A glutamine on a helix, beside the edge of a β-sheet, marks the site where a nanobody meets its target, cystatin-A-like isoform X1 from Cobitinae. Every structure and binding outcome here is computed, not measured.

Target: MMGSIENCLQIITAMENKIGEWSPEMPATQEIQEISDQVKPDAEKAVNQKFVDFTAIRYKVLFLCGGTHYLIKVNVGGDEYIHLKVVRVLMSQGIEKIQFDGYQYPKTLDDPLTPF

Starting nanobody: QVQLVESGGGLVQPGGSLRLSCAASGIIFKYNSLGWYRQAPGKQRELVARSFSDTTAKYADSVKGRFTISRDNDKSTVYLQMNSLKPEDTAVYYCNILWRESDGNSVLSSWGQGTQVTVSS

Predicted structure:
Amino acid sequence: MMGSIENCLQIITAMENKIGEWSPEMPATQEIQEISDQVKPDAEKAVNQKFVDFTAIRYKVLFLCGGTHYLIKVNVGGDEYIHLKVVRVLMSQGIEKIQFDGYQYPKTLDDPLTPF
Amino acid sequence: QVQLVESGGGLVQPGGSLRLSCAASGIIFKYNSLGWYRQAPGKQRELVARSFSDTTAKYADSVKGRFTISRDNDKSTVYLQMNSLKPEDTAVYYCNILWRESDGNSVLSSWGQGTQVTVSS
């Protein structure tokens, strides 16, 4: 039965946003930098490396009923980049969960944010 | 259950001061990131100040030199001292707390209900 999830996607699409599909690459915002900083320890653990620089440059966003997905290009020093996959989920009682969901590393400035 | 309760908002004249408080319960305060955000009518919620430790904080450019975030870990309370208030500071101010649980790859975030600050002559 494709009930509430399908209905939610139909409602999201009708809201004039690019809901249900990845946005174009956009310049990072303060919010995106904050999301990146929140998951930085998880990314460092996954690559087994500490990053002195961690500056979000560009991102893509995907709005779904189950949560908001982000792909974020982060400069980690010089011409070296990491691409982050992050999911933001609204939990019960008004709590949000910001989950590190994967990475691609190393990357360059010109590597596109390709969904993964 | 995490609860955040803001207080200390109100009406103040330009150039005045207010001190906001945010009392938290249901969470260990010492190892958490704590912030103040604000939202004016018709605008997106924006960061005002965030405290990462007793000595480390970040401020929006528009409030640097006027606002000071501080925390009292023993009272589970974060404060925002707002000086030299301007009409542009009029907004609902929200407290935010970020914490981690042992699930590995997640940060949790909770918001207070907000307190109104109005700067008007």

Numbering is sequential along each chain, and all edits are to the nanobody. Its CDR3 loop runs along target strand residues Ile95 to Ile98 and meets target Gln38 and Asp42 on the helix. This design begins as the current lead.

## Positions 100 and 104

Q: What would you expect Arg100Asn/Gly104Leu, in CDR3, to do to binding?

A: Probably weaken it greatly, and no reliable pose emerges. Arg100 forms a salt bridge with target Asp42 and a hydrogen bond to the target's Gln38 backbone. Short, neutral asparagine cannot make that bridge, though leucine at 104 may share the blame.

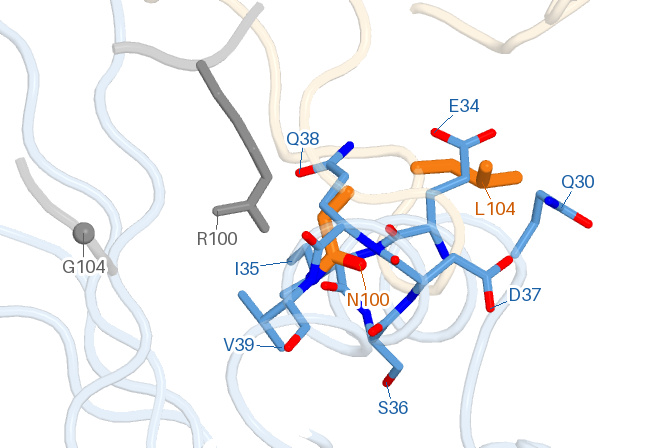
Arg100Asn/Gly104Leu laid onto the lead's pose near target Glu34 and Gln38, with old side chains gray, new ones orange and target residues blue. Only one of the repeated predictions is pictured each time, with dashes for its possible hydrogen bonds; only those that persist from model to model count as bonds in the text.

## Position 105

Q: Is Asn105Ile predicted to strengthen or weaken binding?

A: Predicted to weaken it. Asn105 makes a backbone hydrogen bond with target Phe100, whereas isoleucine only grazes that area. Its branched side chain may shift the loop.

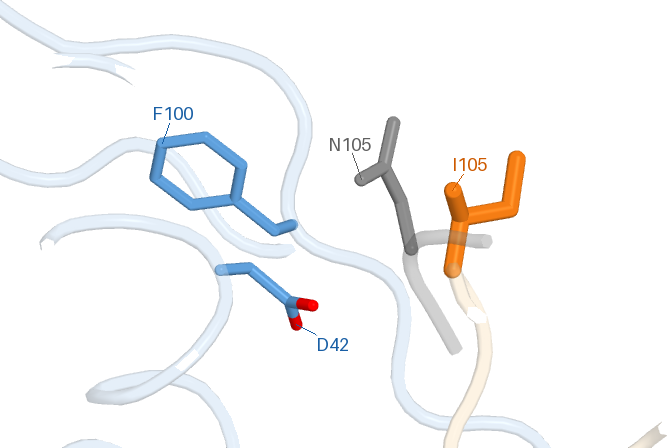
Asn105Ile with target Asp42 and Phe100.

## Positions 105 and 109

Q: If I introduce Asn105Thr/Ser109Asn, does predicted binding go down?

A: Yes, sharply, leaving the pose uncertain. The original residues pair backbone to backbone with target Phe100 and Glu96, respectively. Either edit might disturb that pairing.

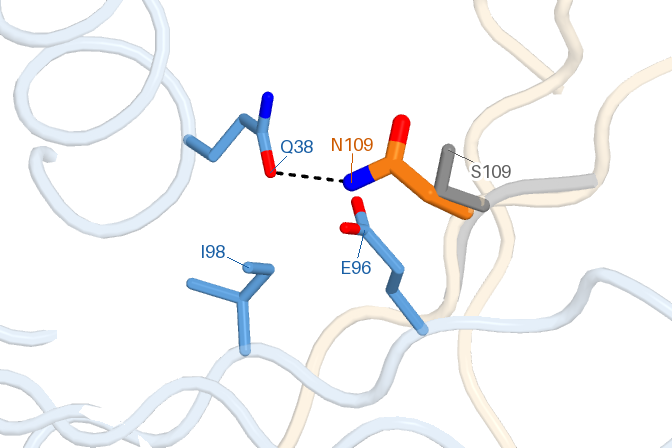
Ser109Asn with target Gln38, Glu96 and Ile98.

## Positions 107 and 109

Q: Relative to the current lead, would Val107Ala/Ser109Gln be expected to raise or lower binding?

A: Most likely lower it greatly, with no dependable placement. Val107 rests against target Gln38 and bonds to the backbone of target Ile98. Alanine is smaller and less suited to strands, a plausible cost, though the glutamine may also matter.

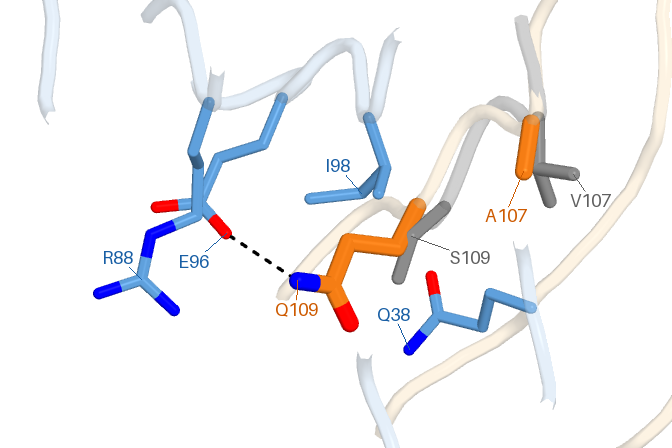
Val107Ala/Ser109Gln with target Gln38, Glu96 and Ile98.

## Positions 103 and 108

Q: True or false: with Asp103Glu/Leu108Pro, predicted binding falls below the current lead's.

A: True, far below, and the pose is unresolved. Asp103 only brushes target Lys97, while Leu108 lies against target Ile95 and Lys97. Proline tends to break strands, making it the likelier cause.

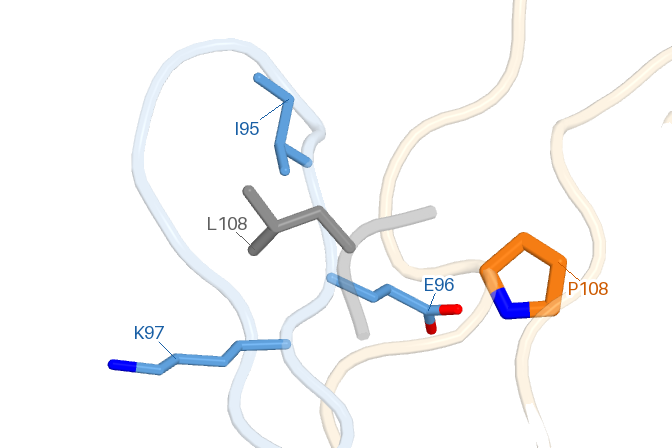
Leu108Pro laid onto the lead's pose beside target Ile95, Glu96 and Lys97.

## Position 103

Q: What would you expect Asp103Tyr to do to binding?

A: Probably nothing, so the lead stays. Tyrosine finds no lasting contact, while the binder's Asn105 settles against target Asp42. The aspartate's faint touch on target Lys97 seems dispensable.

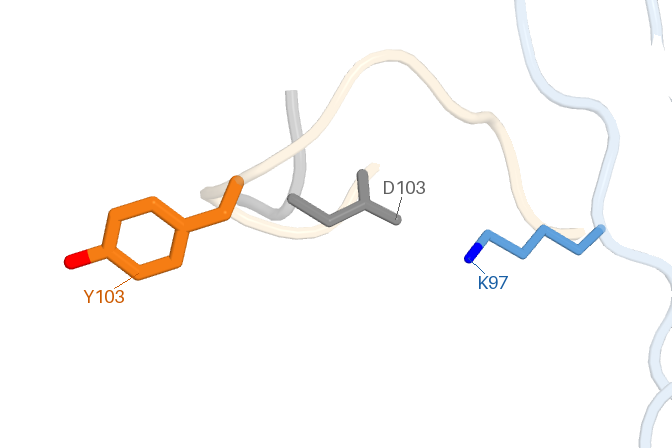
Asp103Tyr with target Lys97.

## Positions 103 and 106

Q: Is Asp103Trp/Ser106Thr predicted to strengthen or weaken binding?

A: Predicted to weaken it greatly. Tryptophan makes no stable contact, and threonine leans on target Lys97 as serine does. These contacts do not explain the drop.

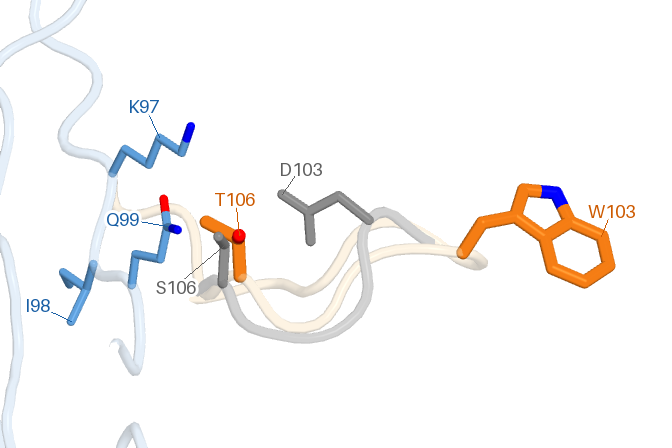
Asp103Trp/Ser106Thr with target Lys97, Ile98 and Gln99.

## Positions 109 and 110

Q: If I introduce Ser109Lys/Ser110Val, does predicted binding go down?

A: No, it holds steady, and neither edit is kept. Lysine retains the backbone bond to target Glu96 and adds a salt bridge with it. Valine sits more firmly on target Ile95, but the binder's Trp99 loses that contact, perhaps cancelling the gains.

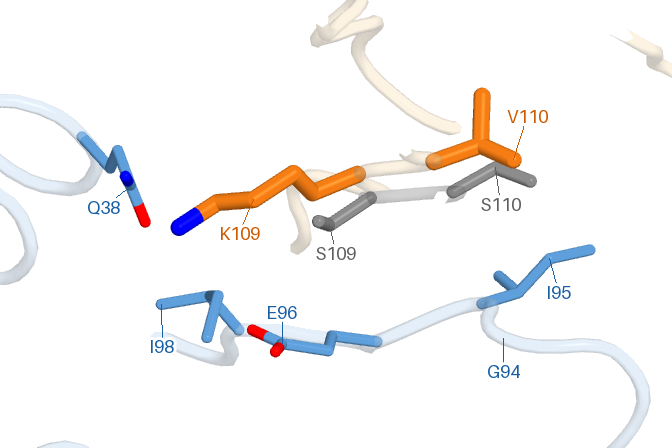
Ser109Lys/Ser110Val with target Ile95, Glu96 and Ile98.

## Positions 106 and 108

Q: Would Ser106His/Leu108Trp be expected to raise or lower binding?

A: Lower it, most likely. Both keep their old neighbours, while histidine adds a hydrogen bond to target Gln99 and tryptophan reaches target Met91. Framework contacts appear too, but the binder's Trp99 leaves target Ile95. The added bulk may fit awkwardly.

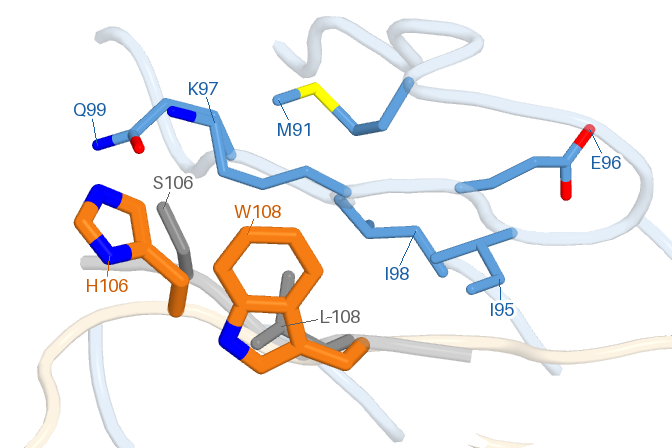
Ser106His/Leu108Trp with target Met91, Ile95, Lys97 and Gln99.

## Positions 100 and 106

Q: True or false: Arg100Lys/Ser106Leu is predicted to bind less well than the current lead.

A: True, much less well, without a trustworthy pose. Lysine keeps the charge but may not bridge target Asp42 and the Gln38 backbone as arginine does. Leucine could equally be a poor fit beside target Lys97.

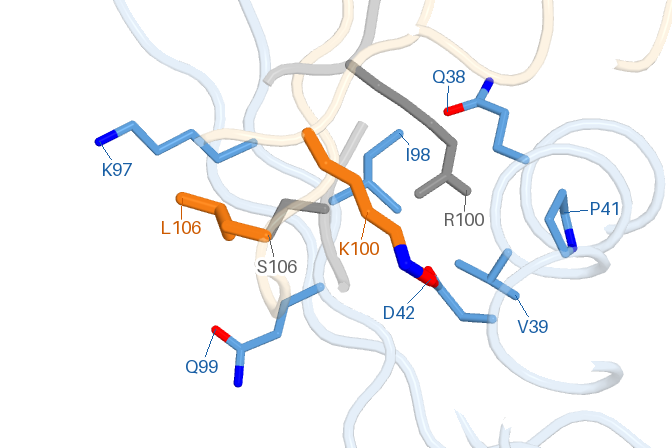
Arg100Lys/Ser106Leu with target Gln38, Asp42 and Lys97.

## Position 104

Q: What would you expect Gly104Thr to do to binding?

A: Probably strengthen it, and this variant becomes the current lead. Both residues merely skim target Asp42, so contacts do not explain the gain. Threonine may steady the loop.

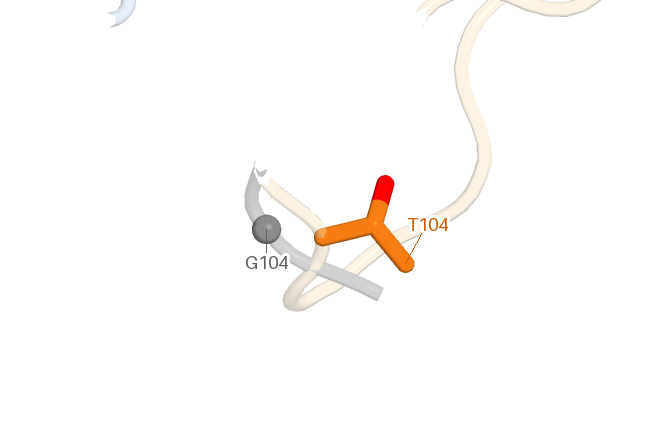
Gly104Thr, with no target residue close enough to draw.

## Positions 106 and 108 revisited

Q: Is Ser106Ala/Leu108Asp predicted to strengthen or weaken binding?

A: Predicted to weaken it greatly, with no clear pose. Ser106 contacts target Lys97 and Gln99 in the lead, and alanine removes its hydroxyl. Aspartate puts a charge where leucine covers hydrophobic target Ile95. Either could be costly.

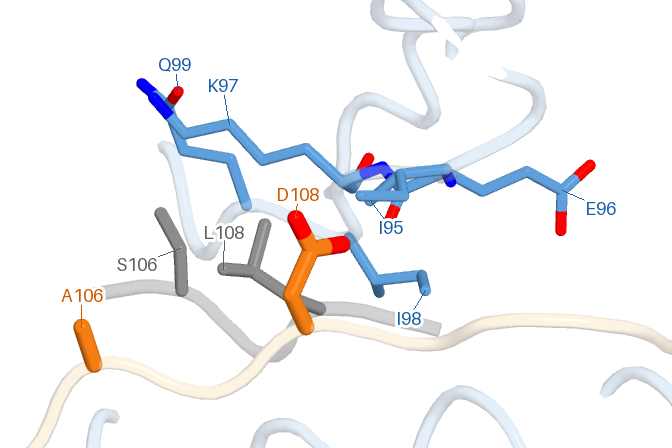
Ser106Ala/Leu108Asp laid onto the lead's pose beside target Ile95, Lys97 and Gln99.

## Positions 106 and 107

Q: If I introduce Ser106Arg/Val107Ala, does predicted binding go down?

A: Yes, steeply, and the placement is uncertain. Arginine would bring positive charge near target Lys97, while alanine would offer less surface to target Gln38. Their effects cannot be separated.

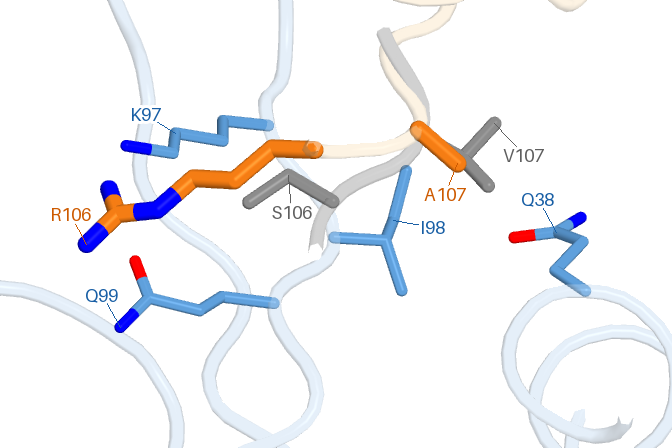
Ser106Arg/Val107Ala laid onto the lead's pose beside target Gln38, Lys97 and Ile98.

## Positions 108 and 109

Q: Relative to the current lead, would Leu108Phe/Ser109Arg be expected to raise or lower binding?

A: Raise it, most likely, and both edits carry forward. Phenylalanine keeps leucine's contacts with target Ile95 and Lys97. Arginine retains the backbone bond to target Glu96, adds a salt bridge there and reaches target Ile98, though it nears the like-charged target Arg88. Framework Trp111 gains a hydrogen bond to target Glu96. Neither edit can be credited alone.

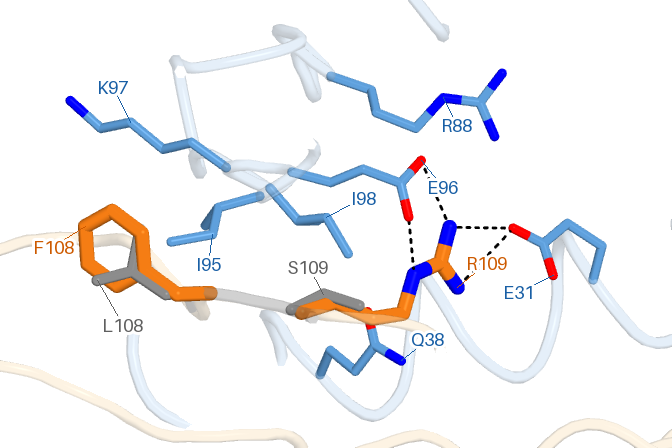
Leu108Phe/Ser109Arg with target Arg88, Ile95, Glu96 and Lys97.

## Positions 98 and 110

Q: True or false: with Leu98Phe/Ser110Gly, predicted binding falls below the current lead's.

A: False; it improves, and this variant takes the lead. Leucine contacts target Gln38, while the larger phenylalanine also reaches target Glu34 and Ile98. Glycine, like serine, only grazes the target. Framework Tyr37 and Arg45 engage target Glu31, though Arg45 also nears target Arg88, and the binder's Asn105 and Ser106 loosen their hold. Together, the edits may seat the nanobody better against the helix.

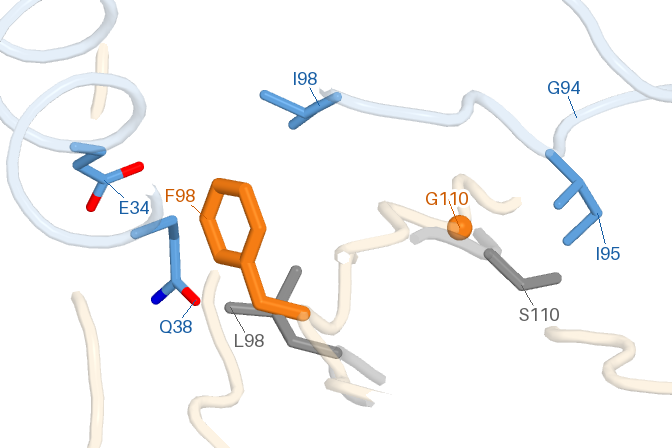
Leu98Phe/Ser110Gly with target Glu34, Gln38, Ile95 and Ile98.

## Position 106

Q: What would you expect Ser106Ala alone to do to binding?

A: Probably weaken it greatly. Alanine presses on target Lys97, which serine now only brushes, but the pose shifts. Framework Tyr37 loses its packing against target Glu31 and Glu34, and Arg45 loses its salt bridge to target Glu31. The serine may help shape the loop.

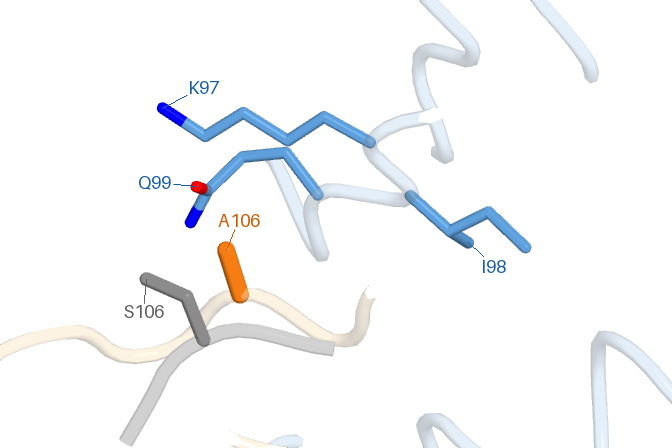
Ser106Ala with target Lys97, Ile98 and Gln99.

## What the target wants

The best design carries Leu98Phe/Gly104Thr/Leu108Phe/Ser109Arg/Ser110Gly. It is predicted to bind far better than the start, with a confidently modelled interface.

Final nanobody: QVQLVESGGGLVQPGGSLRLSCAASGIIFKYNSLGWYRQAPGKQRELVARSFSDTTAKYADSVKGRFTISRDNDKSTVYLQMNSLKPEDTAVYYCNIFWRESDTNSVFRGWGQGTQVTVSS

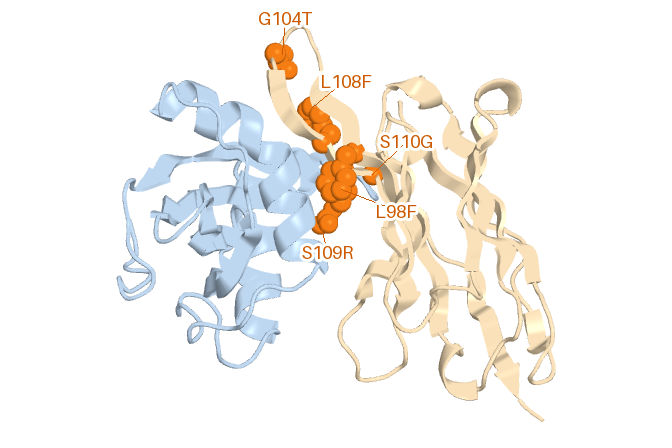
The final complex, with the target pale blue, the nanobody pale orange and changed side chains as orange spheres.

The predictions favor a CDR3 that pairs its backbone with target Glu96 and Ile98. Along that stretch they favor valine at binder position 107, a hydrophobic residue such as phenylalanine at 108, and arginine at 109, reaching target Glu31 and Glu96. The binder's Trp99 covers target Ile95.

Against the acidic helix, they favor keeping binder Arg100 for target Asp42, Arg45 for target Glu31, and Tyr37 and CDR2 Arg50 for target Glu34. Binder Phe98, accompanied by Gly110, spans helix and strand, while Thr104 helps without a clear contact.

The predictions discourage replacing binder Ser106, since every variant that does so fares worse, and putting isoleucine at 105. Replacing Arg100, shrinking Val107, and placing proline or aspartate at 108 also look unfavorable, though each appears only alongside another edit.